Client: A tyrosine sits on a strand of this binding site, in a surface otherwise built largely from helices. The target is a CBS domain-containing protein from Bacillota.

Target sequence: MYAKDIMTTSVVSVTLDDSVKTCAKLLMEHQFSGLPVIDEKGQLVGIVTESDLIKRASNVRSPAVLELLGGLIYLDNPNKYIDELKRAMAEKVKDLMSTKVVTINEDDTIEQAATTLLAKKFKRLPVVDSEGKVVGIISRRDILSYLYPASIEQE

Starting minibinder: SKEETELKFLRAAVRFYFFVEELERFLRESPGDLEAIRAYAREYERLHEELHRARQRFEEVERQ

Predicted structure:
């Protein structure tokens, strides 16, 4: 049995010209730790992770504030902070993504996919075809359900 | 842990951003609803304070 036989084929992804805002929405909505980035041909070109977003968020300058009586008093104009946050959210995926992506080939055996996923402690990996096009996502649960179907699936 | 602190910061920042979008939409659509405006103002302050504290903790962990 191969990775393509157990993978999820409905892949949530973003494109190079999508915004950080789009990534943030999808990551929070689906509670994913990362999103594959595809080009116009459907080829995998990168990944955007929660770590990438954390790094970018840490670079947005906060307004100066004073803590009094359990509240915040703004020393700077909070509209400047909001404008900087909006600019960060409007940035493009291609300027933020990681281009070194660990993948599963669709023709890999389940045992090969398990080795990559579990040994490297990934939770989910993109599955690609021979041309590098994203054809699916495979998770630890997909692998474990195949290897241990009776004991895992009953729970 | 360091990862939990980082995720809390990210979640607070994202939540605050989308709340600001919601607030801006509300003000365009219902500018005269003073009770709702006050409720949004309280939530704005709460979410911004949460983000401020999460960022402070994130920055403390980063220096270690």

Consultant: The binder meets that site with two helices. Every structure and outcome here is computed rather than measured. Each step mutates the template, meaning the best binder so far.

Client: What comes of Glu21 to Trp with Phe58 to Trp?

Consultant: The pair is predicted to be very harmful. In the template, Glu21 on helix 1 forms a salt bridge with target Lys21, and Phe58 on helix 2 rests on target Ile54 and Ser58. The variant cannot be placed reliably, so lost charge and excess bulk are only possible causes.

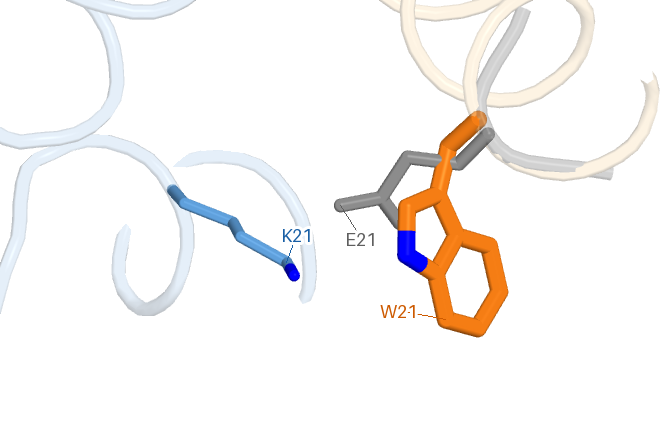
Glu21 to Trp is overlaid on the template's pose near target Lys21, with the old side chain gray, the new one orange and the target blue. Each close-up shows one of several predicted models, with close polar atoms joined by dashes; the discussion ignores those that don't recur across predictions.

Client: And Tyr44 to Phe, on helix 2?

Consultant: It comes out ahead in the prediction and becomes the template. Either ring lies against target Ile82. Only the hydroxyl goes, which suggests that this greasy spot prefers a ring with no polar group to bury.

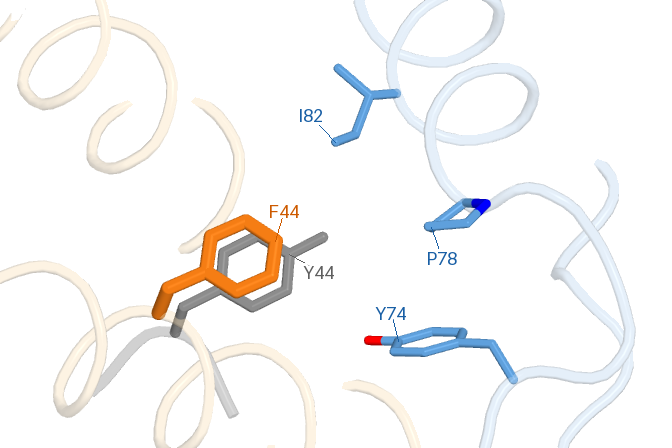
Tyr44 to Phe is shown with target Tyr74, Pro78 and Ile82.

Client: What about Glu3 to Arg with Glu49 to Leu?

Consultant: The calculation strongly favors them, and both are kept. On helix 1, Glu3 has no stable partner, whereas Arg3 makes a salt bridge with target Glu50 and a hydrogen bond to Ser51. On helix 2, Leu49 retains the contact with target Leu72 and adds Glu67 and Gly71, though binder His52 loses its hydrogen bond to Glu67. Each mutation removes an acid near a target acid, so either may relieve repulsion.

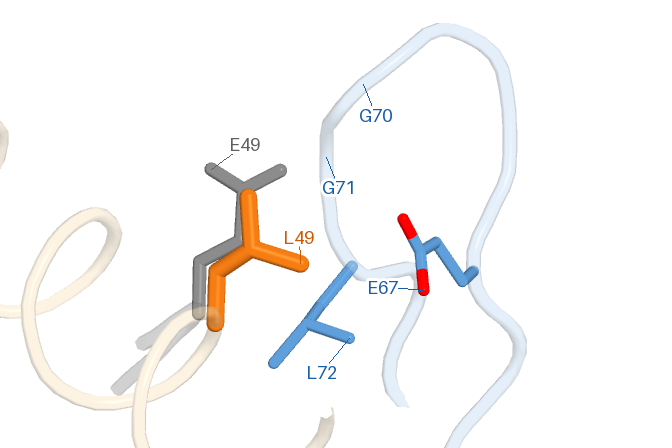
Glu49 to Leu is shown with target Glu67, Gly71 and Leu72.

Client: Glu6 to Leu with His52 to Tyr?

Consultant: That variant is expected to be a weaker binder. Position 6 still touches target Ile54, and Tyr52 adds target Glu67 to the histidine's contacts with Val65 and Leu72. Binder Arg55 stops leaning on target Ser62, but the contacts offer no clear explanation.

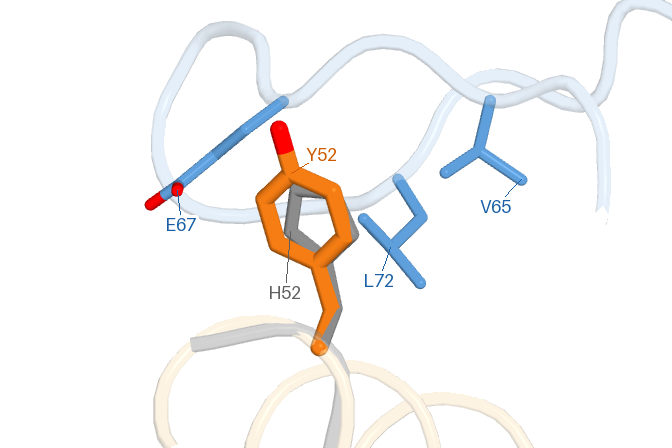
His52 to Tyr appears beside target Val65, Glu67 and Leu72.

Client: How do Glu6 to Phe and Val14 to Leu fare?

Consultant: They fall far behind in the prediction, with no dependable pose. In the template, these helix 1 residues meet target Ile54 and the Ala24 and Met28 patch, respectively. Either larger side chain might crowd the interface.

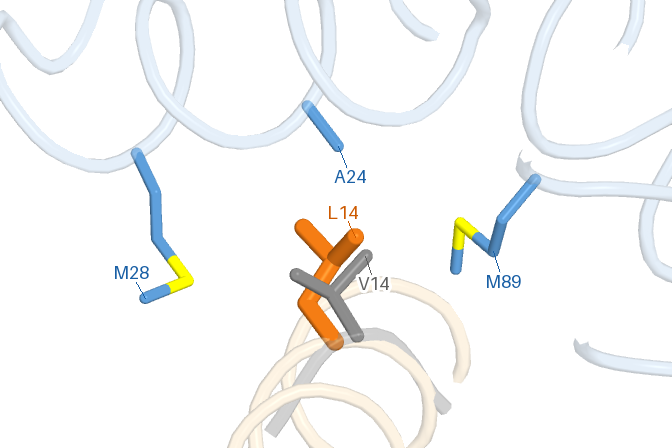
Val14 to Leu is drawn with target Ala24, Met28 and Met89.

Client: Tyr17 to Phe?

Consultant: It is predicted to be harmless but no gain, so the template keeps Tyr17. Both rings sit among target Lys21, Leu85, Lys86 and Met89, implying that the hydroxyl matters little.

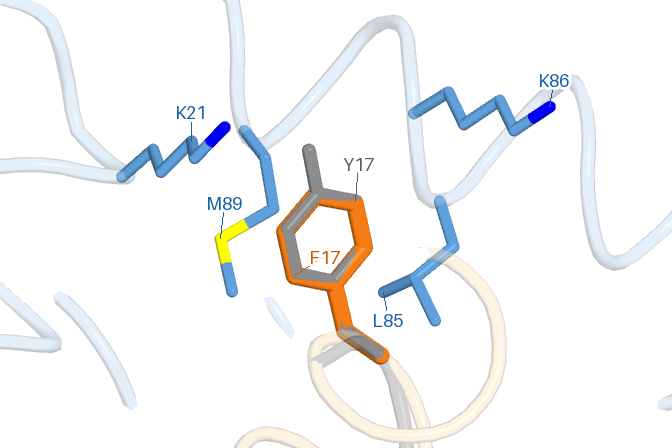
Tyr17 to Phe is shown among target Lys21, Leu85, Lys86 and Met89.

Client: What happens with Glu21 to Asn and Leu49 to Tyr?

Consultant: This step is disfavored by the calculation. Asn21 gives up the salt bridge to target Lys21 and only grazes Lys86. Tyr49 gains a hydrogen bond to target Glu67 and contact with Gly70. The lost charge pair may outweigh those gains, or the ring may itself fit poorly.

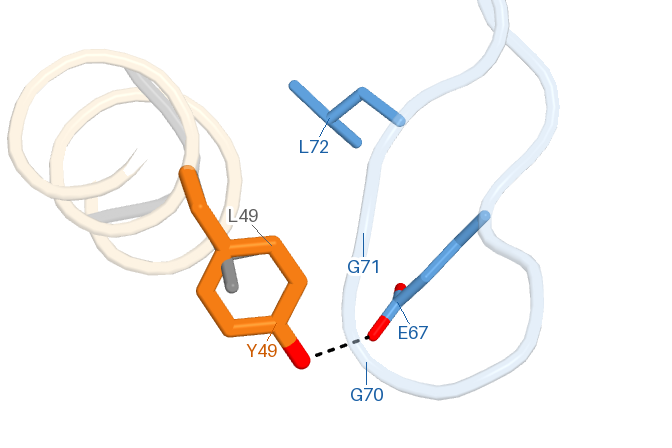
Leu49 to Tyr appears with target Glu67, Gly70, Gly71 and Leu72.

Client: And Arg3 to Glu with Phe44 to Tyr?

Consultant: Restoring these starting residues is predicted to be harmful. Position 3 loses its links to target Glu50 and Ser51, while position 44 stays on target Ile82 but regains the hydroxyl disfavored earlier. Both could contribute.

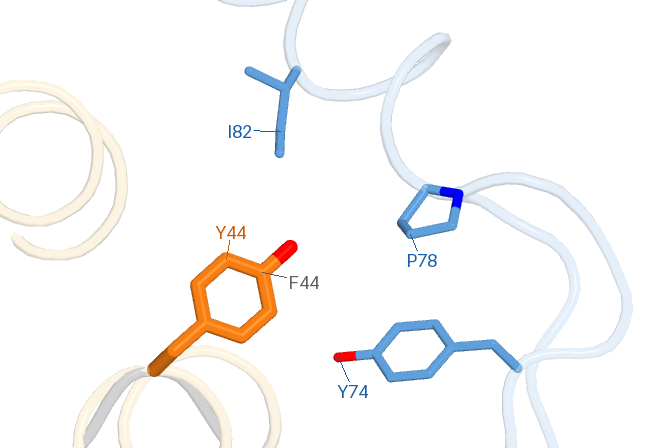
Phe44 to Tyr is drawn beside target Tyr74, Pro78 and Ile82.

Client: Arg3 to Ser with Gln56 to Arg?

Consultant: The prediction puts this behind the template. Ser3 holds neither target Glu50 nor Ser51. Gln56 only brushes target Glu67, and Arg56 finds no lasting partner, so losing Arg3 seems the likelier cause.

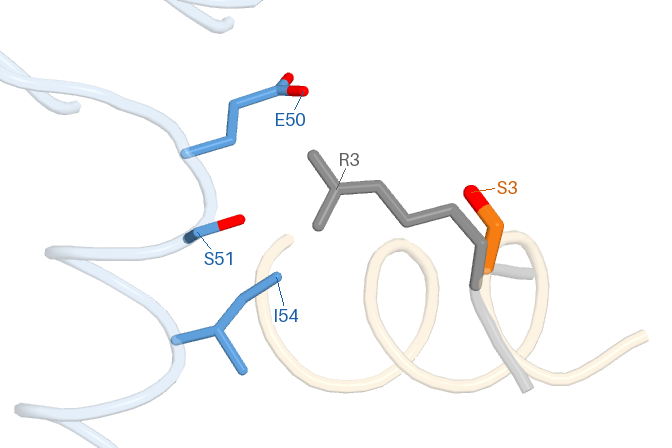
Arg3 to Ser is shown with target Glu50, Ser51 and Ile54.

Client: What of Leu10 to Tyr with Leu49 to Lys?

Consultant: A much weaker binder is expected. Tyr10 meets the same target residues as leucine, Glu50, Leu53 and Ile54, but may be too large or polar there. Lys49 hydrogen-bonds to the backbone of target Gly70 and keeps Leu72, while losing the packing against Glu67 and Gly71. The two effects cannot be separated.

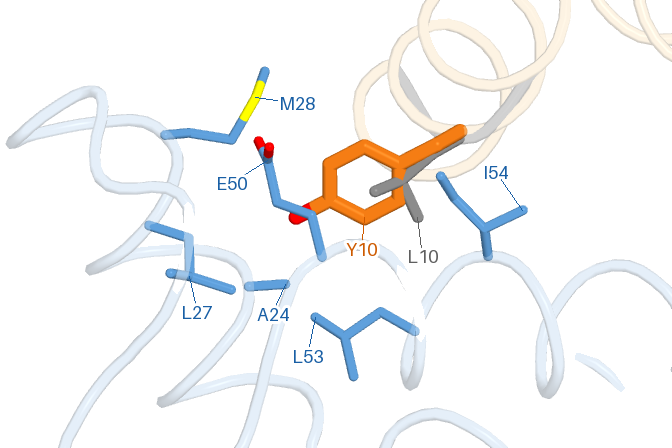
Leu10 to Tyr appears among target residues including Glu50, Leu53 and Ile54.

Client: Arg55 to Tyr, on helix 2?

Consultant: The calculation disfavors it. Arg55 hydrogen-bonds to the backbone of target Ser58 and Val60, and to Ser62, where a helix gives way to a loop. Tyrosine merely rests against Ser62, probably because it cannot replace arginine's several hydrogen bond donors.

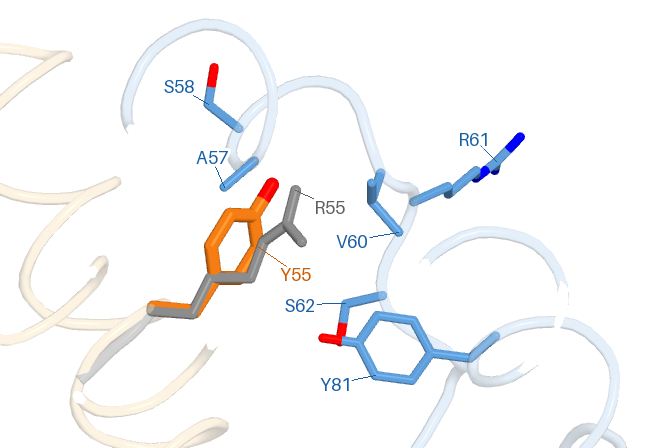
Arg55 to Tyr is shown near target Ser58, Val60 and Ser62.

Client: Phe9 to Asp with Phe58 to Trp?

Consultant: These come out far behind in the prediction, and the binder sits differently. Phe9 covers target Ala57 and Ser58, whereas Asp9 scarcely reaches Ile54. Position 58 keeps target Ile54 but trades Ser58 for Ser51. Both the new charge and the larger ring could unsettle this patch.

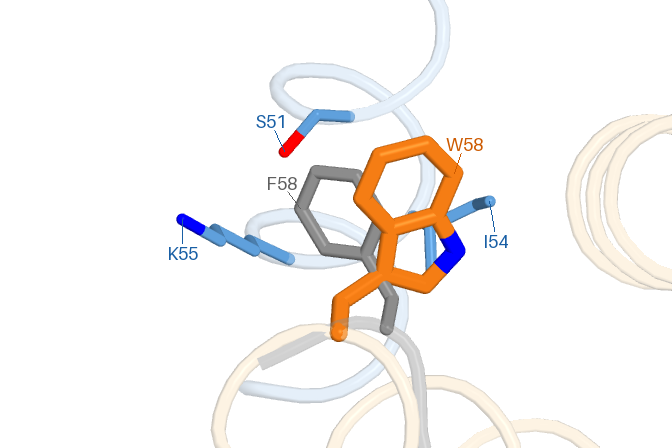
Phe58 to Trp is shown near target Ser51, Ile54 and Lys55, with the old binder overlaid on the new pose.

Client: And Phe58 to Leu alone?

Consultant: It is predicted to be harmful. Leucine loses target Ile54 and only skims Ser58, suggesting that this position needs the ring's reach as well as its hydrophobicity.

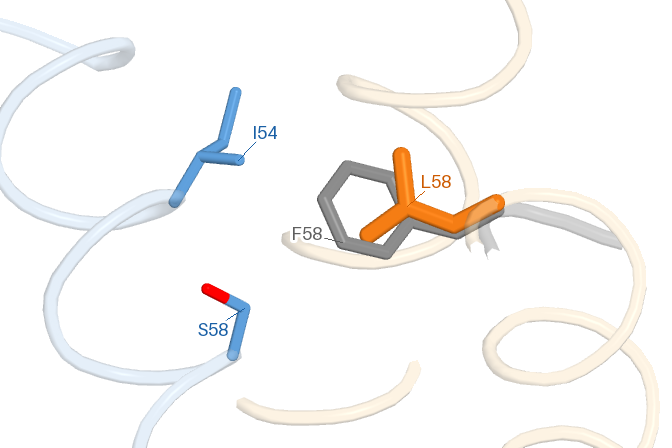
Phe58 to Leu is drawn with target Ile54 and Ser58.

Client: How about Glu24 to Leu with His48 to Leu?

Consultant: The calculation heavily disfavors the pair and yields no trustworthy placement. The template's Glu24 forms a salt bridge with target Lys86, while His48 touches target Leu72 and hydrogen-bonds to Tyr74, the strand tyrosine. Leucine can make neither polar link, which may explain the result.

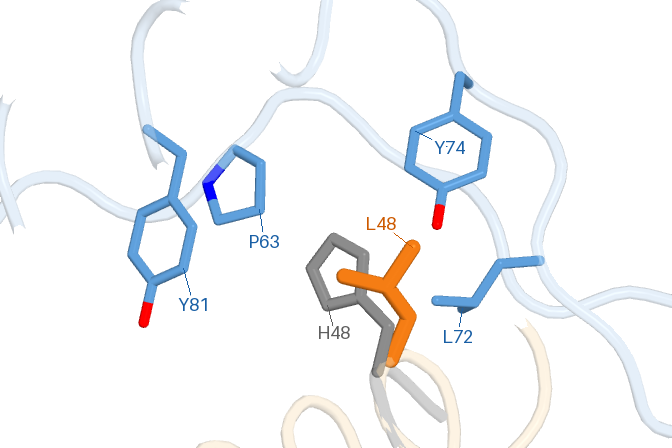
His48 to Leu is overlaid on the template's pose near target Pro63, Leu72, Tyr74 and Tyr81.

Client: Ala13 to Val with Glu45 to Asn?

Consultant: This step is predicted to be helpful, and both mutations enter the template. On helix 1, Ala13 hardly reaches target Leu85, but valine fits against both Leu85 and Ala57. On helix 2, Asn45 replaces an unengaged glutamate, touching target Leu72 and hydrogen-bonding to its backbone. Filling a gap, anchoring the strand or both may account for the gain.

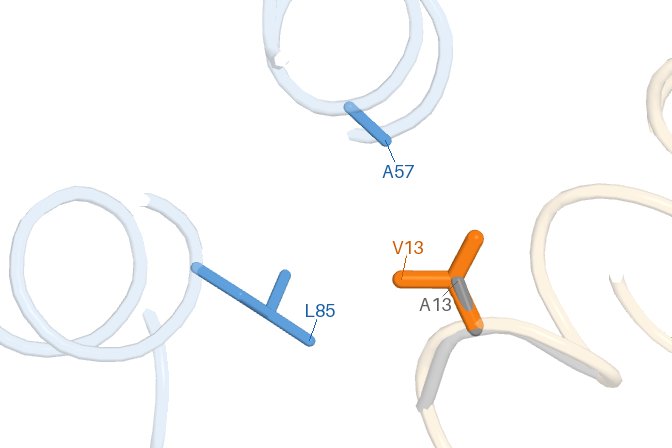
Ala13 to Val appears with target Ala57 and Leu85.

Client: Phe9 to Ile with Val13 to Leu?

Consultant: The result is expected to be a far weaker binder. Ile9 loses the ring's hold on target Ala57 and Ser58, while Leu13 retains valine's partners. Binder Arg3, Leu7 and Phe16 also lose contacts, despite gains elsewhere, hinting that helix 1 seats less well.

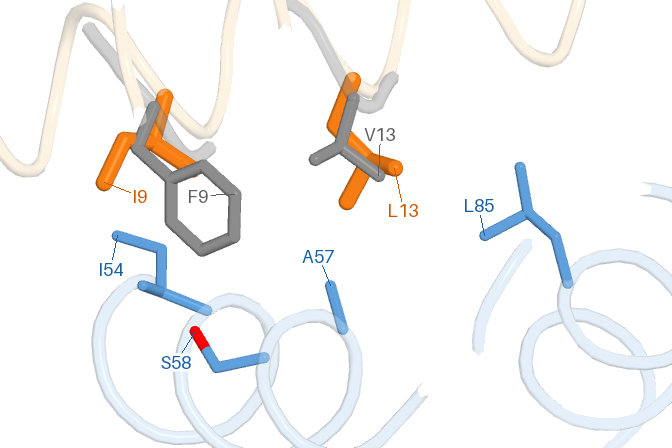
Val13 to Leu and Phe9 to Ile are shown with target Ile54, Ala57, Ser58 and Leu85.

Client: What about Tyr17 to Gln with Arg55 to Val?

Consultant: Together they are predicted to be very harmful. Gln17 keeps target Leu85, Lys86 and Met89 but loses Lys21. Val55 forfeits arginine's hydrogen bonds and just brushes target Ser62 and Tyr81. Either loss could matter, and binder Val13, Val20 and Phe44 also shed contacts.

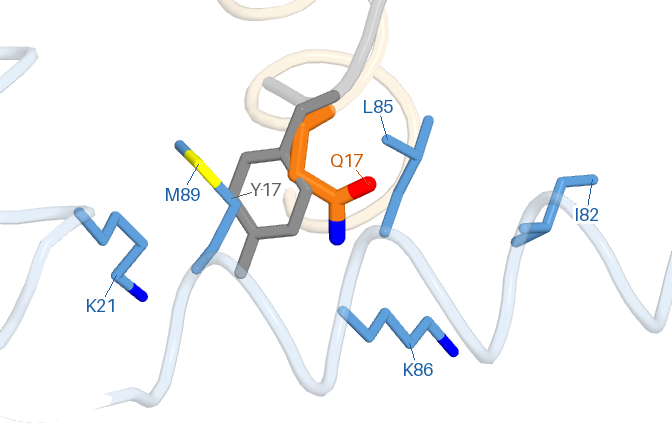
Tyr17 to Gln is drawn among target Lys21, Leu85, Lys86 and Met89.

Client: Which design is best overall?

Consultant: The one carrying Glu3 to Arg, Ala13 to Val, Tyr44 to Phe, Glu45 to Asn and Glu49 to Leu. It comes out far ahead of the start in the prediction, with a confidently modelled interface.

Final sequence: SKRETELKFLRAVVRFYFFVEELERFLRESPGDLEAIRAYAREFNRLHLELHRARQRFEEVERQ

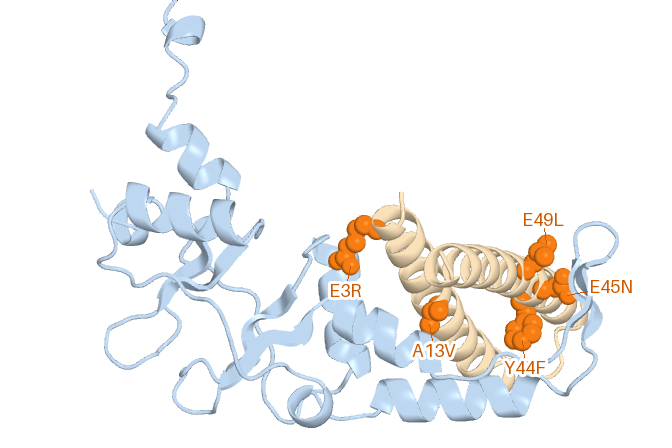
The whole complex shows the target in pale blue and the binder in pale orange, with mutated side chains as orange spheres.

Client: So what does this target want from a binder?

Consultant: The predictions favor a closely fitted hydrophobic face against the target's helices: phenylalanine at binder positions 9, 44 and 58, leucine at 10, valine at 13 and 14, and tyrosine or phenylalanine at 17. Along the target's strands, they favor binder Leu49 for packing, with Asn45 and His48 for hydrogen bonds. Binder Arg3, Glu21 and Glu24 complement target Glu50, Lys21 and Lys86, respectively, and binder Arg55 supplies donors to the target's backbone.

They disfavor a hydroxyl at 44, leucine at 58 and replacing Arg55. Acids at 3, 9 and 49, extra bulk in the hydrophobic face and broken salt bridges also look unfavorable, though that is less certain, since only positions 17, 44, 55 and 58 are mutated alone.